# Designing a minibinder against a putative pre-16S rRNA nuclease

The target is a putative pre-16S rRNA nuclease from Oceanospirillales.

Target sequence: MSDLYLAFDYGLTRIGVATGQTLTRTASPLTVLKARNGTPNWEHIGALISEWQPAALVVGLPINMDGSDNPITVRARKFAKRLHGRFHLTAHLVDERLSTQEARGLTARHGTDIEHDGALDTAAACVILNQFLQHAP

Starting binder sequence: MKLKLSRSEVLRLARAADRYFSRQARRAWNLYESGRISFAEYRRRLRRIRRGRRKVISILEAAQ

The predicted pose of the binder on its target:
């Protein structure tokens, strides 16, 4: 039986969400959740988890290209810990360095308001999950 | 007659199903966020979508 996963592209104002499974090893966009200074509505996340019943969670880790942490990196690690503590599911961290730039390069459009469509946020979550699914059992 | 599908056919159909159900989940979220449906209705639609998705995937896995 195929395992399902939810992946998160964490941000201070928006969190992109993707879903995917091991049968296809391909992620699909799901939604963009709002956050207030890095704090999401945990009821919205809980509803996604409760209704989709993922085997585990995946969180992108936005490390600087030189391998150092920045303030968002610290917040993303904390977000993964809170997911684990609240929902009792493993929250895998995925290094975003190359994959995040690929998502931005693929979805970026000159003059397009991607924030209103949420396309960039969900595309980043899909790239994160695609990377994870390549190696999932 | 029992349906048998190749691995590539299973993958193609599973990906199409995932795209379809992903779109339905996004639509339900957009309706909730715009105030057109309640949070409870949003959750009910998600549950239906998940159940439909699991049924399709199960059928495809069995046909392999």
């Amino acid at each position: 039986m195929s395992d399902l996963y939810l992946a998160f592209d964490y941000g201070l104002t928006r969190i992109g969400v993707a879903t995917g499974q091991t049968l296809t090893r391909t992620a699909s966009p799901l939604t963009v959740l709002k956050a207030r200074n890095g704090t999401p509505n945990w009821e919205h996340i809980g509803a996604l988890i409760s209704e989709w019943q993922p085997a585990a969670l995946v969180v992108g880790l936005p490390i600087n290209m030189d391998g150092s942490d920045n303030p968002i990196t610290v917040r993303a690690r904390k977000f993964a810990k809170r997911l684990h503590g609240r929902f009792h599911l493993t929250a895998h961290l995925v290094d975003e360095r190359l994959s995040t730039q690929e998502a931005r390069g693929l979805t970026a459009r000159h003059g397009t308001d991607i924030e209103h469509d949420g396309a960039l946020d969900t595309a980043a979550a899909c790239v994160i999950l695609n990377q994870f699914l390549q190696h999932a059992p | 007659m029992k349906l048998k599908l190749s691995r590539s056919e299973v993958l193609r159909l599973a990906r199409a199903a995932d795209r379809y159900f992903s779109r339905q989940a996004r639509r339900a979220w957009n309706l909730y966020e715009s105030g057109r449906i309640s949070f409870a209705e949003y959750r009910r639609r998600l549950r239906r979508i998940r159940r439909g998705r699991r049924k399709v995937i199960s059928i495809l896995e069995a046909a392999q």

All structures and effects described here are computed predictions, not measurements, and real binding may differ.

## The first helix and the target's loop and strands

What does R12T, in the binder's first helix, do to the starting design?

Predicted affinity stays about the same. Neither arginine nor threonine keeps a steady contact with the target, so the position seems to contribute little. The binder's Val10 loses its contact with target Leu23, at no evident cost. The starting sequence remains the working design.

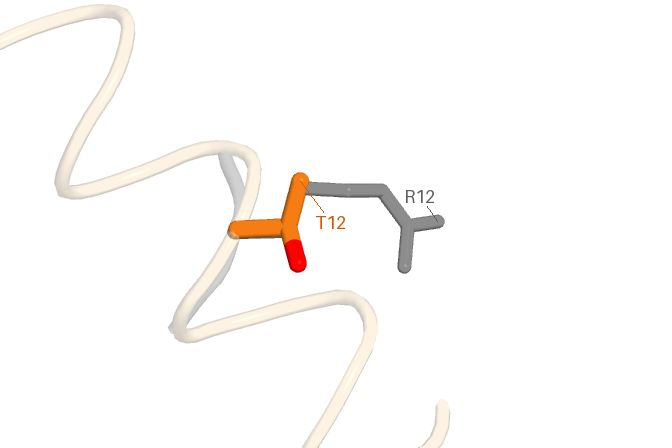
R12T, with no target residue near enough to draw; close-ups show the old side chain in gray, the new one in orange and target residues in blue. The close-ups each come from a single predicted structure, whose polar contacts are dashed; only those that persist from model to model count as bonds in the text.

How does the binder respond to S22A, further along the same helix?

It is expected to be a stronger binder. Ser22 donates a hydrogen bond to the backbone of target Pro29, whereas alanine only brushes target Thr19, Ser28, Pro29 and Leu30. The binder's Ala25 now meets target Trp52 and its Leu46 meets target Leu48, although Arg53 and Ile57 let go of target Trp52 and Leu23, respectively. Alanine favors helices and may let this one settle more snugly, outweighing the lost hydrogen bond. S22A enters the working design.

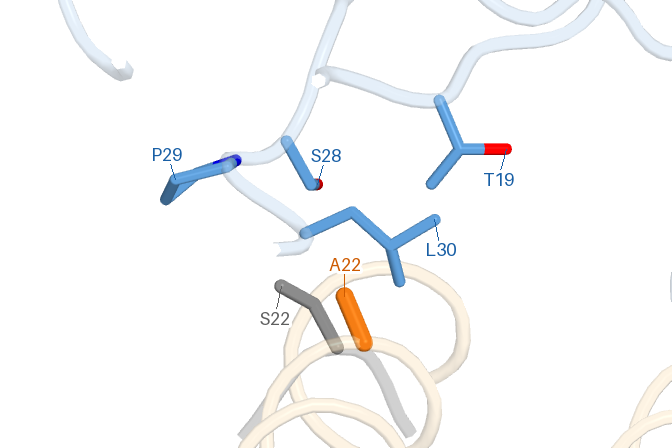
S22A beside target Thr19, Ser28, Pro29 and Leu30.

## The nonpolar contacts of the two helices

What happens with L11E+A22G+F39N+L46F?

Predicted affinity falls sharply, and the model cannot place the binder reliably. In the working design, Leu11 rests against target Leu23, Phe39 against target Glu43, His44 and Ala47, and Leu46 against target Leu48, Glu51 and Trp52. The substitutions make the first two polar, enlarge the third and put a flexible glycine at position 22. Any of these could do harm, and this design cannot separate them. None is kept.

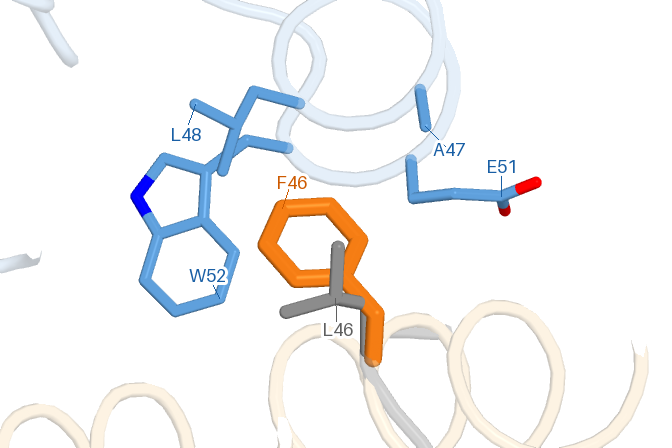
L46F, with the variant laid onto the earlier pose, beside target Ala47, Leu48, Glu51 and Trp52.

What is the effect of F39S alone?

The binder is far less likely to bind, by the model, which again finds no dependable pose. The ring of Phe39, in the binder's second helix, covers a stretch of target helix formed by Glu43, His44 and Ala47. Serine is small and polar, so it probably leaves that surface uncovered and removes an anchor. Phe39 stays.

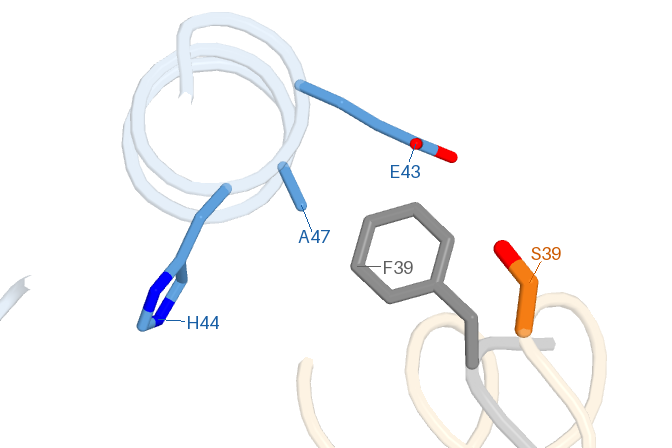
F39S beside target Glu43, His44 and Ala47.

How does R53Y+E61N, toward the end of the second helix, fare?

The predicted effect is strongly positive. Arg53 forms a hydrogen bond with target Gln21, while its replacement, tyrosine, lies against target Leu4 and Trp52. An aromatic ring plausibly suits these nonpolar neighbors better than a charged group does. At position 61, asparagine gives up glutamate's contacts with target Met1 and the Ser2 backbone and touches target Leu23.

Nearby, the binder's Arg54 reaches target Leu4 and its Ile57 regains target Leu23, which Leu11 leaves. The binder's Asp18 shifts its packing from target Gln21 to Thr24. The tyrosine is an appealing explanation, but the substitutions arrive together, and both join the working design.

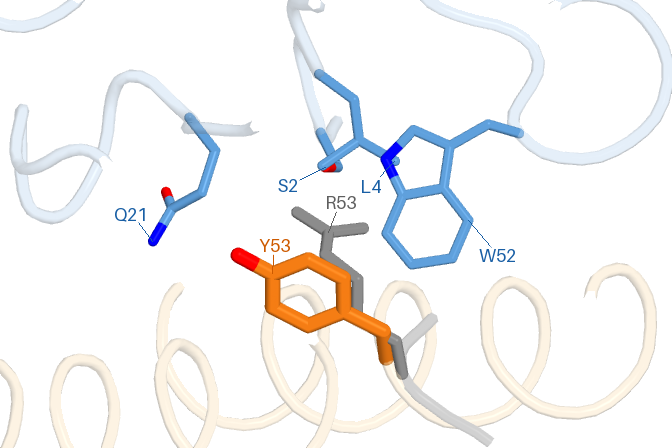
R53Y with target Ser2, Leu4, Gln21 and Trp52.

## The middle of the interface and its flanks

What follows from A25G, in the binder's first helix?

This design is expected to be a much weaker binder. The methyl group of Ala25 fits against target Leu30 and Trp52, whereas glycine retains only a faint contact with Leu30. The binder's Arg26 moves against target Leu30, but Arg43, Leu46 and Arg54 lose packing with target Glu51, Leu48 and Leu4, respectively. Removing one methyl group probably leaves a gap and makes the helix more flexible, loosening contacts well beyond the site. Ala25 is retained.

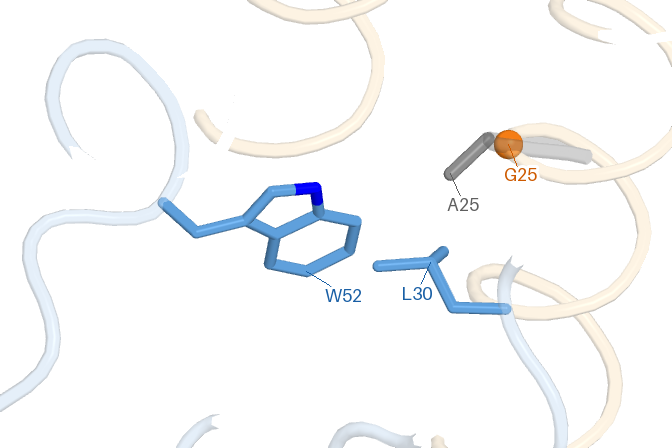
A25G beside target Leu30 and Trp52.

Where does R15Q+F39Q+Y42L+R47K leave the binder?

The combination is predicted to impair binding severely, and no reliable complex emerges. In the working design, Arg15 touches target Thr24, Tyr42 grazes target Leu48, and Arg47 forms a salt bridge with target Glu51, for which lysine would at least keep the charge. Given the result with serine, a polar glutamine in place of Phe39 is the leading suspect, though the other substitutions may contribute. The working design is unchanged.

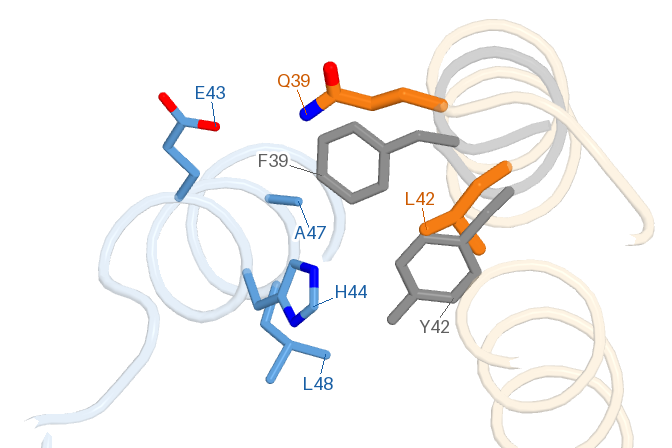
F39Q and Y42L with target Glu43, His44, Ala47 and Leu48.

What about R15G+R26G+Y42F+N61E?

Predicted affinity rises. The two arginines have modest roles, Arg15 against target Thr24 and Arg26 skimming target Pro29, Leu30 and Thr122, and the glycines make only marginal contacts. Phe42 lacks tyrosine's hydroxyl and lightly meets target Ala47 as well as Leu48. The restored Glu61 leaves target Leu23, lies against target Met1 and hydrogen-bonds to the target's Ser2 backbone.

The binder also gains contacts from Leu11 to target Leu23, Ser58 to target Met1 and Arg50 to the target's Gln53 backbone, while its Ile57 leaves target Leu23. No single substitution can be credited, but doing well without Asn61 suggests that Tyr53 drove the earlier gain. All four pass into the working design.

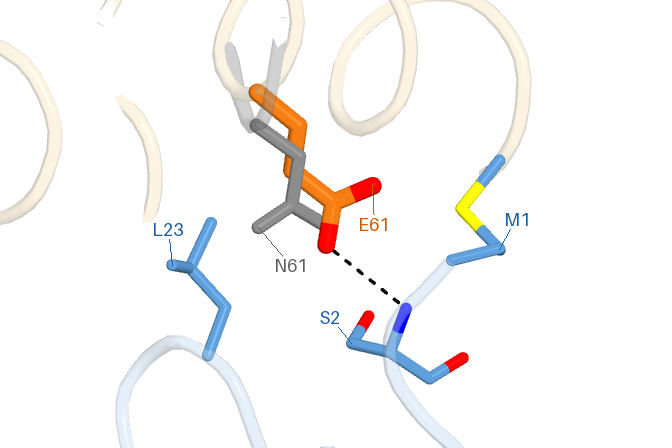
N61E with target Met1, Ser2 and Leu23.

## The target's Glu51, Leu23 and Trp52 regions

What does R43E do in the second helix?

The predicted effect is strongly negative. Arg43 lies along target Ala47 and Glu51, hydrogen-bonds to target Ser50 and forms a salt bridge with Glu51. Glutamate keeps only the Ala47 packing and brings a negative charge close to Glu51, so attraction probably turns into repulsion. The binder's Arg50 also loses its hydrogen bond to the target's Gln53 backbone. Arg43 stays.

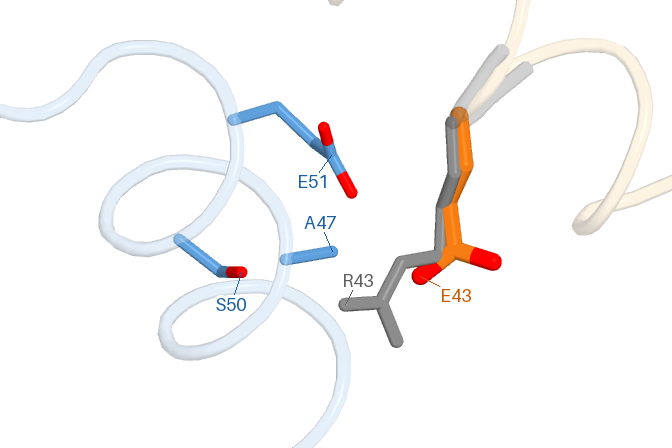
R43E beside target Ala47, Ser50 and Glu51.

How does L11V+E33D, which shortens two side chains in the first helix, compare?

The design is about as likely to bind as before, by the model. Valine only grazes target Leu23 and Thr24, where leucine sits firmly against Leu23. Aspartate loses the salt bridge from the binder's Glu33 to target Lys34, and the binder's Ser58 slips off target Met1. These contacts lie toward the ends of the interface and appear dispensable. With nothing gained, neither substitution is adopted.

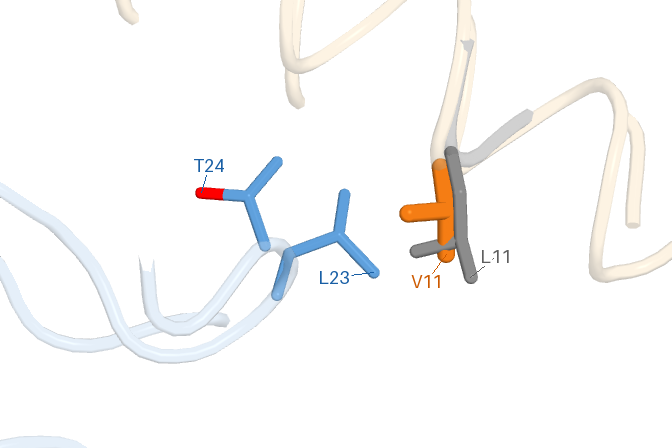
L11V beside target Leu23 and Thr24.

What comes of F21M+W29Y+R43Y+R54S?

This design is expected to be a weaker binder, and its pose shifts. Met21 engages target Thr19 and Trp52, where Phe21 only brushes Trp52. Tyr29, however, leaves the tryptophan's site on target Thr31, Leu33 and His44 for target Val32 and Asp117. Tyr43 still lies on target Ala47 and Glu51 but lacks arginine's salt bridge and hydrogen bond. Ser54 gives up arginine's hydrogen bonds to target Ser2 and most of its packing with target Met1 and Leu4.

Other contacts rearrange too, including the loss of the one between the binder's Ala25 and target Trp52. The losses apparently outweigh the gains, though the blame cannot be divided. The working design stands.

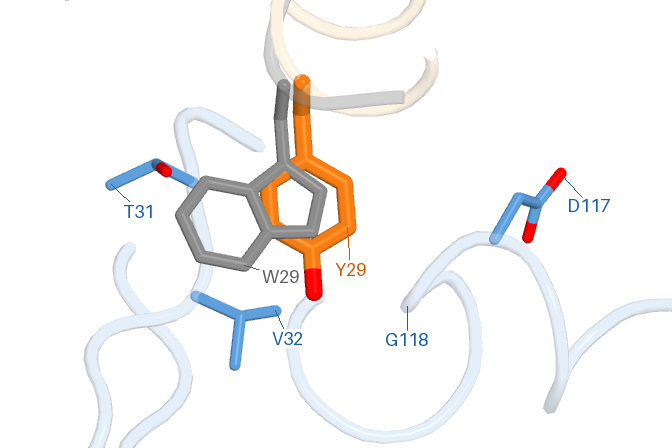
W29Y, with the old binder laid onto the new pose, near target Thr31, Val32, Asp117 and Gly118.

Does F21Y on its own matter?

The predicted effect is neutral. Either ring makes only glancing contact with target Trp52, and the added hydroxyl finds no partner on the target. The working design keeps Phe21.

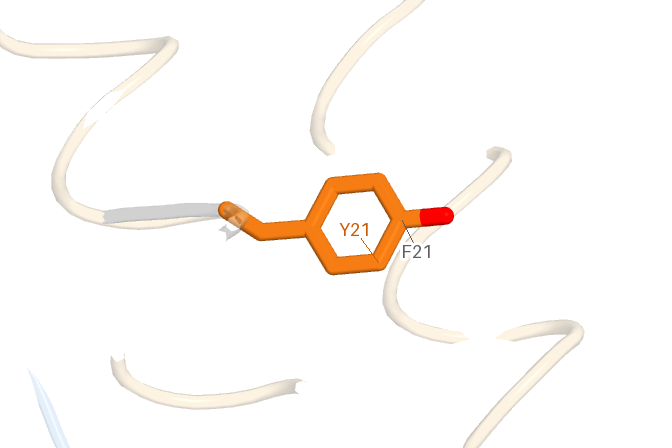
F21Y, with no target residue near enough to draw.

And what of L11E by itself?

Predicted affinity falls steeply, and the binder has no well-defined placement. Leu11 sits against the nonpolar side chain of target Leu23. Valine is tolerated here, and other designs lose this contact without suffering, so lost packing alone is an unlikely cause. More probably, a charge is costly in this greasy spot or disturbs the binder's own fold. This substitution may also have sufficed to undo the earlier combination containing it. Leu11 is kept.

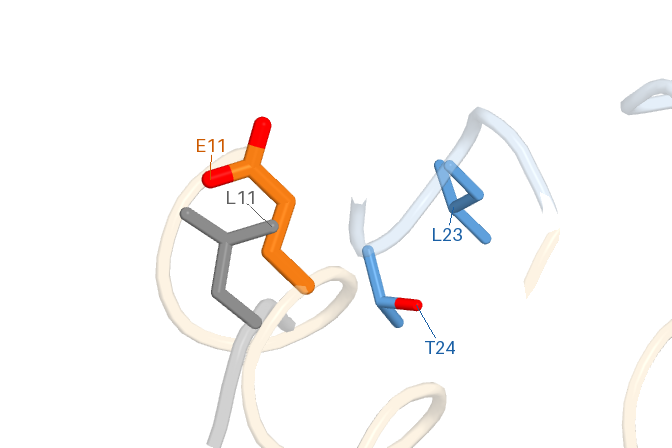
L11E beside target Leu23 and Thr24.

## Around the target's His44 and Leu30

How does the model treat A14H+G15M+Y32F+R43G?

The binder is far less likely to bind, by the model, and adopts a different pose. Ala14 normally touches target Leu23, but His14 ends up at target His44, and Met15 at target Ala47, Leu48 and Glu51. Phe32, lacking the hydroxyl that bonds to target His44, lands by target Glu102. Gly43 has none of arginine's interactions and merely grazes target Leu120.

These new contacts reflect a relocated binder and say little about each residue's fit at its original site. Lost polar anchors and added bulk near the target's loop could both contribute. The design is set aside.

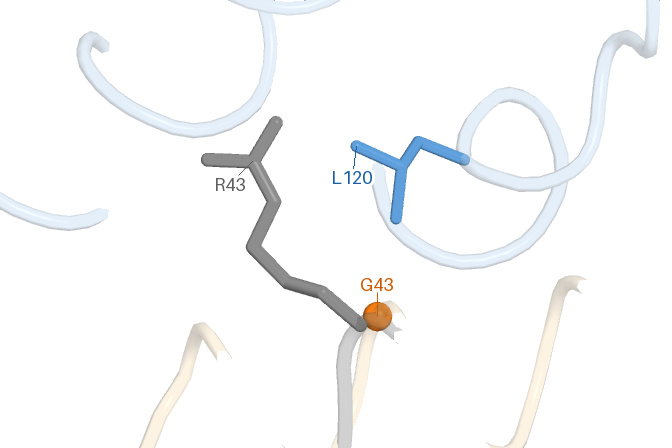
R43G, with the old binder laid onto the new pose, near target Leu120.

What is the result of W29A+F39L?

Predicted affinity hardly moves. Ala29 keeps target Thr31 but loses Leu33 and His44, and Leu39 keeps only target Glu43. The binder's Asn30 gains a hydrogen bond to target Thr31, and its Glu33 takes over from Tyr32 in bonding to target His44, while losing the salt bridge to target Lys34. These new bonds may compensate, although the contacts do not fully explain such tolerance. Since leucine is accepted where serine is not, position 39 seems to need nonpolar bulk more than a ring. Neither substitution is carried forward.

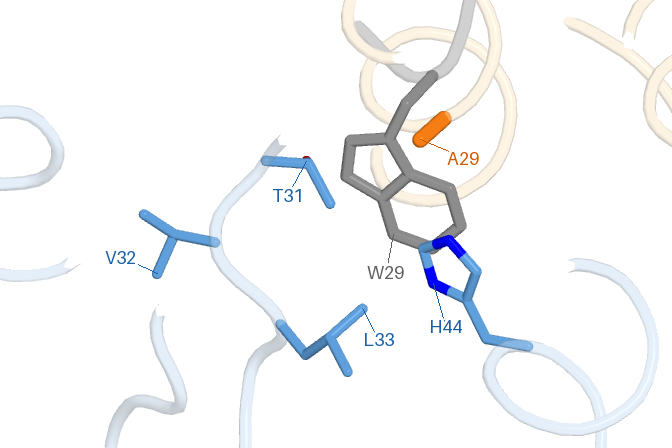
W29A with target Thr31, Val32, Leu33 and His44.

What does A22V change?

It is predicted neither to improve nor to impair binding. Valine presses more fully against target Thr19, Ser28 and Leu30, and the binder's Ile57 and Glu61 add contacts with target Leu23 and Ser2. In exchange, its Leu11, Ala25 and Arg50 lose contacts with target Leu23, Leu30 and Gln53, respectively. The extra bulk seems to redistribute the packing without a net gain, so Ala22 remains.

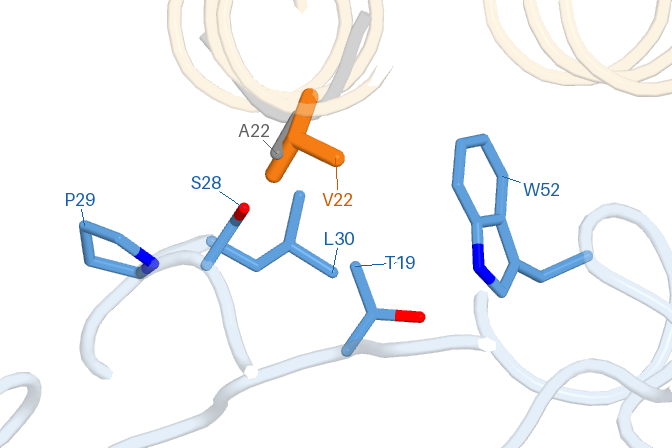
A22V with target Thr19, Ser28, Pro29, Leu30 and Trp52.

## The interface as a whole

The best design carries S22A+R53Y+R15G+R26G+Y42F, with Glu61 back as it began. It is expected to be a much stronger binder than the starting design, and its interface is predicted with confidence.

Final binder sequence: MKLKLSRSEVLRLAGAADRYFARQAGRAWNLYESGRISFAEFRRRLRRIRRGYRKVISILEAAQ

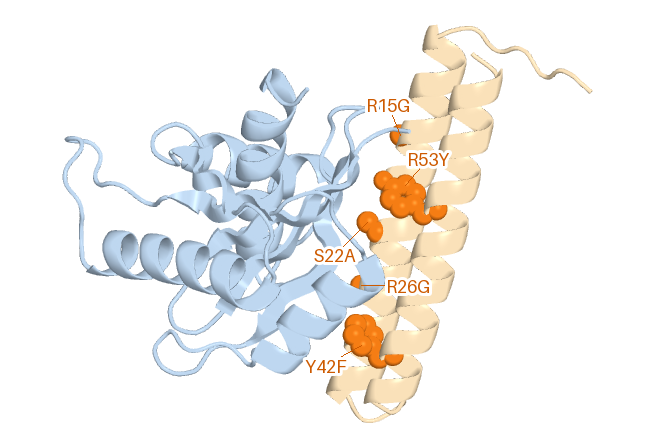
The final complex, with the target in pale blue, the binder in pale orange and side chains that differ from the start as orange spheres.

The predictions favor a binder that surrounds target Trp52 and neighboring Leu4, Leu30 and Leu48 with nonpolar surface, supplied here by Ala25, Leu46, Ile49 and Tyr53. They prefer alanine to glycine at binder position 25, and alanine or valine at 22. Position 39 wants a sizable nonpolar side chain against the target's helix, and position 11 a nonpolar one near target Leu23.

Target Glu51 is best met with positive charge, above all from the binder's Arg43, with Arg47 alongside. The binder's Arg50, Arg54 and Glu61 add hydrogen bonds to the target's backbone, though their individual worth is untested. Binder positions 12, 15, 21, 26, 29 and 33 allow some latitude, at least in the combinations tried. The model argues most clearly against an acidic residue at 11 or 43, a small polar one at 39, and glycine at 25.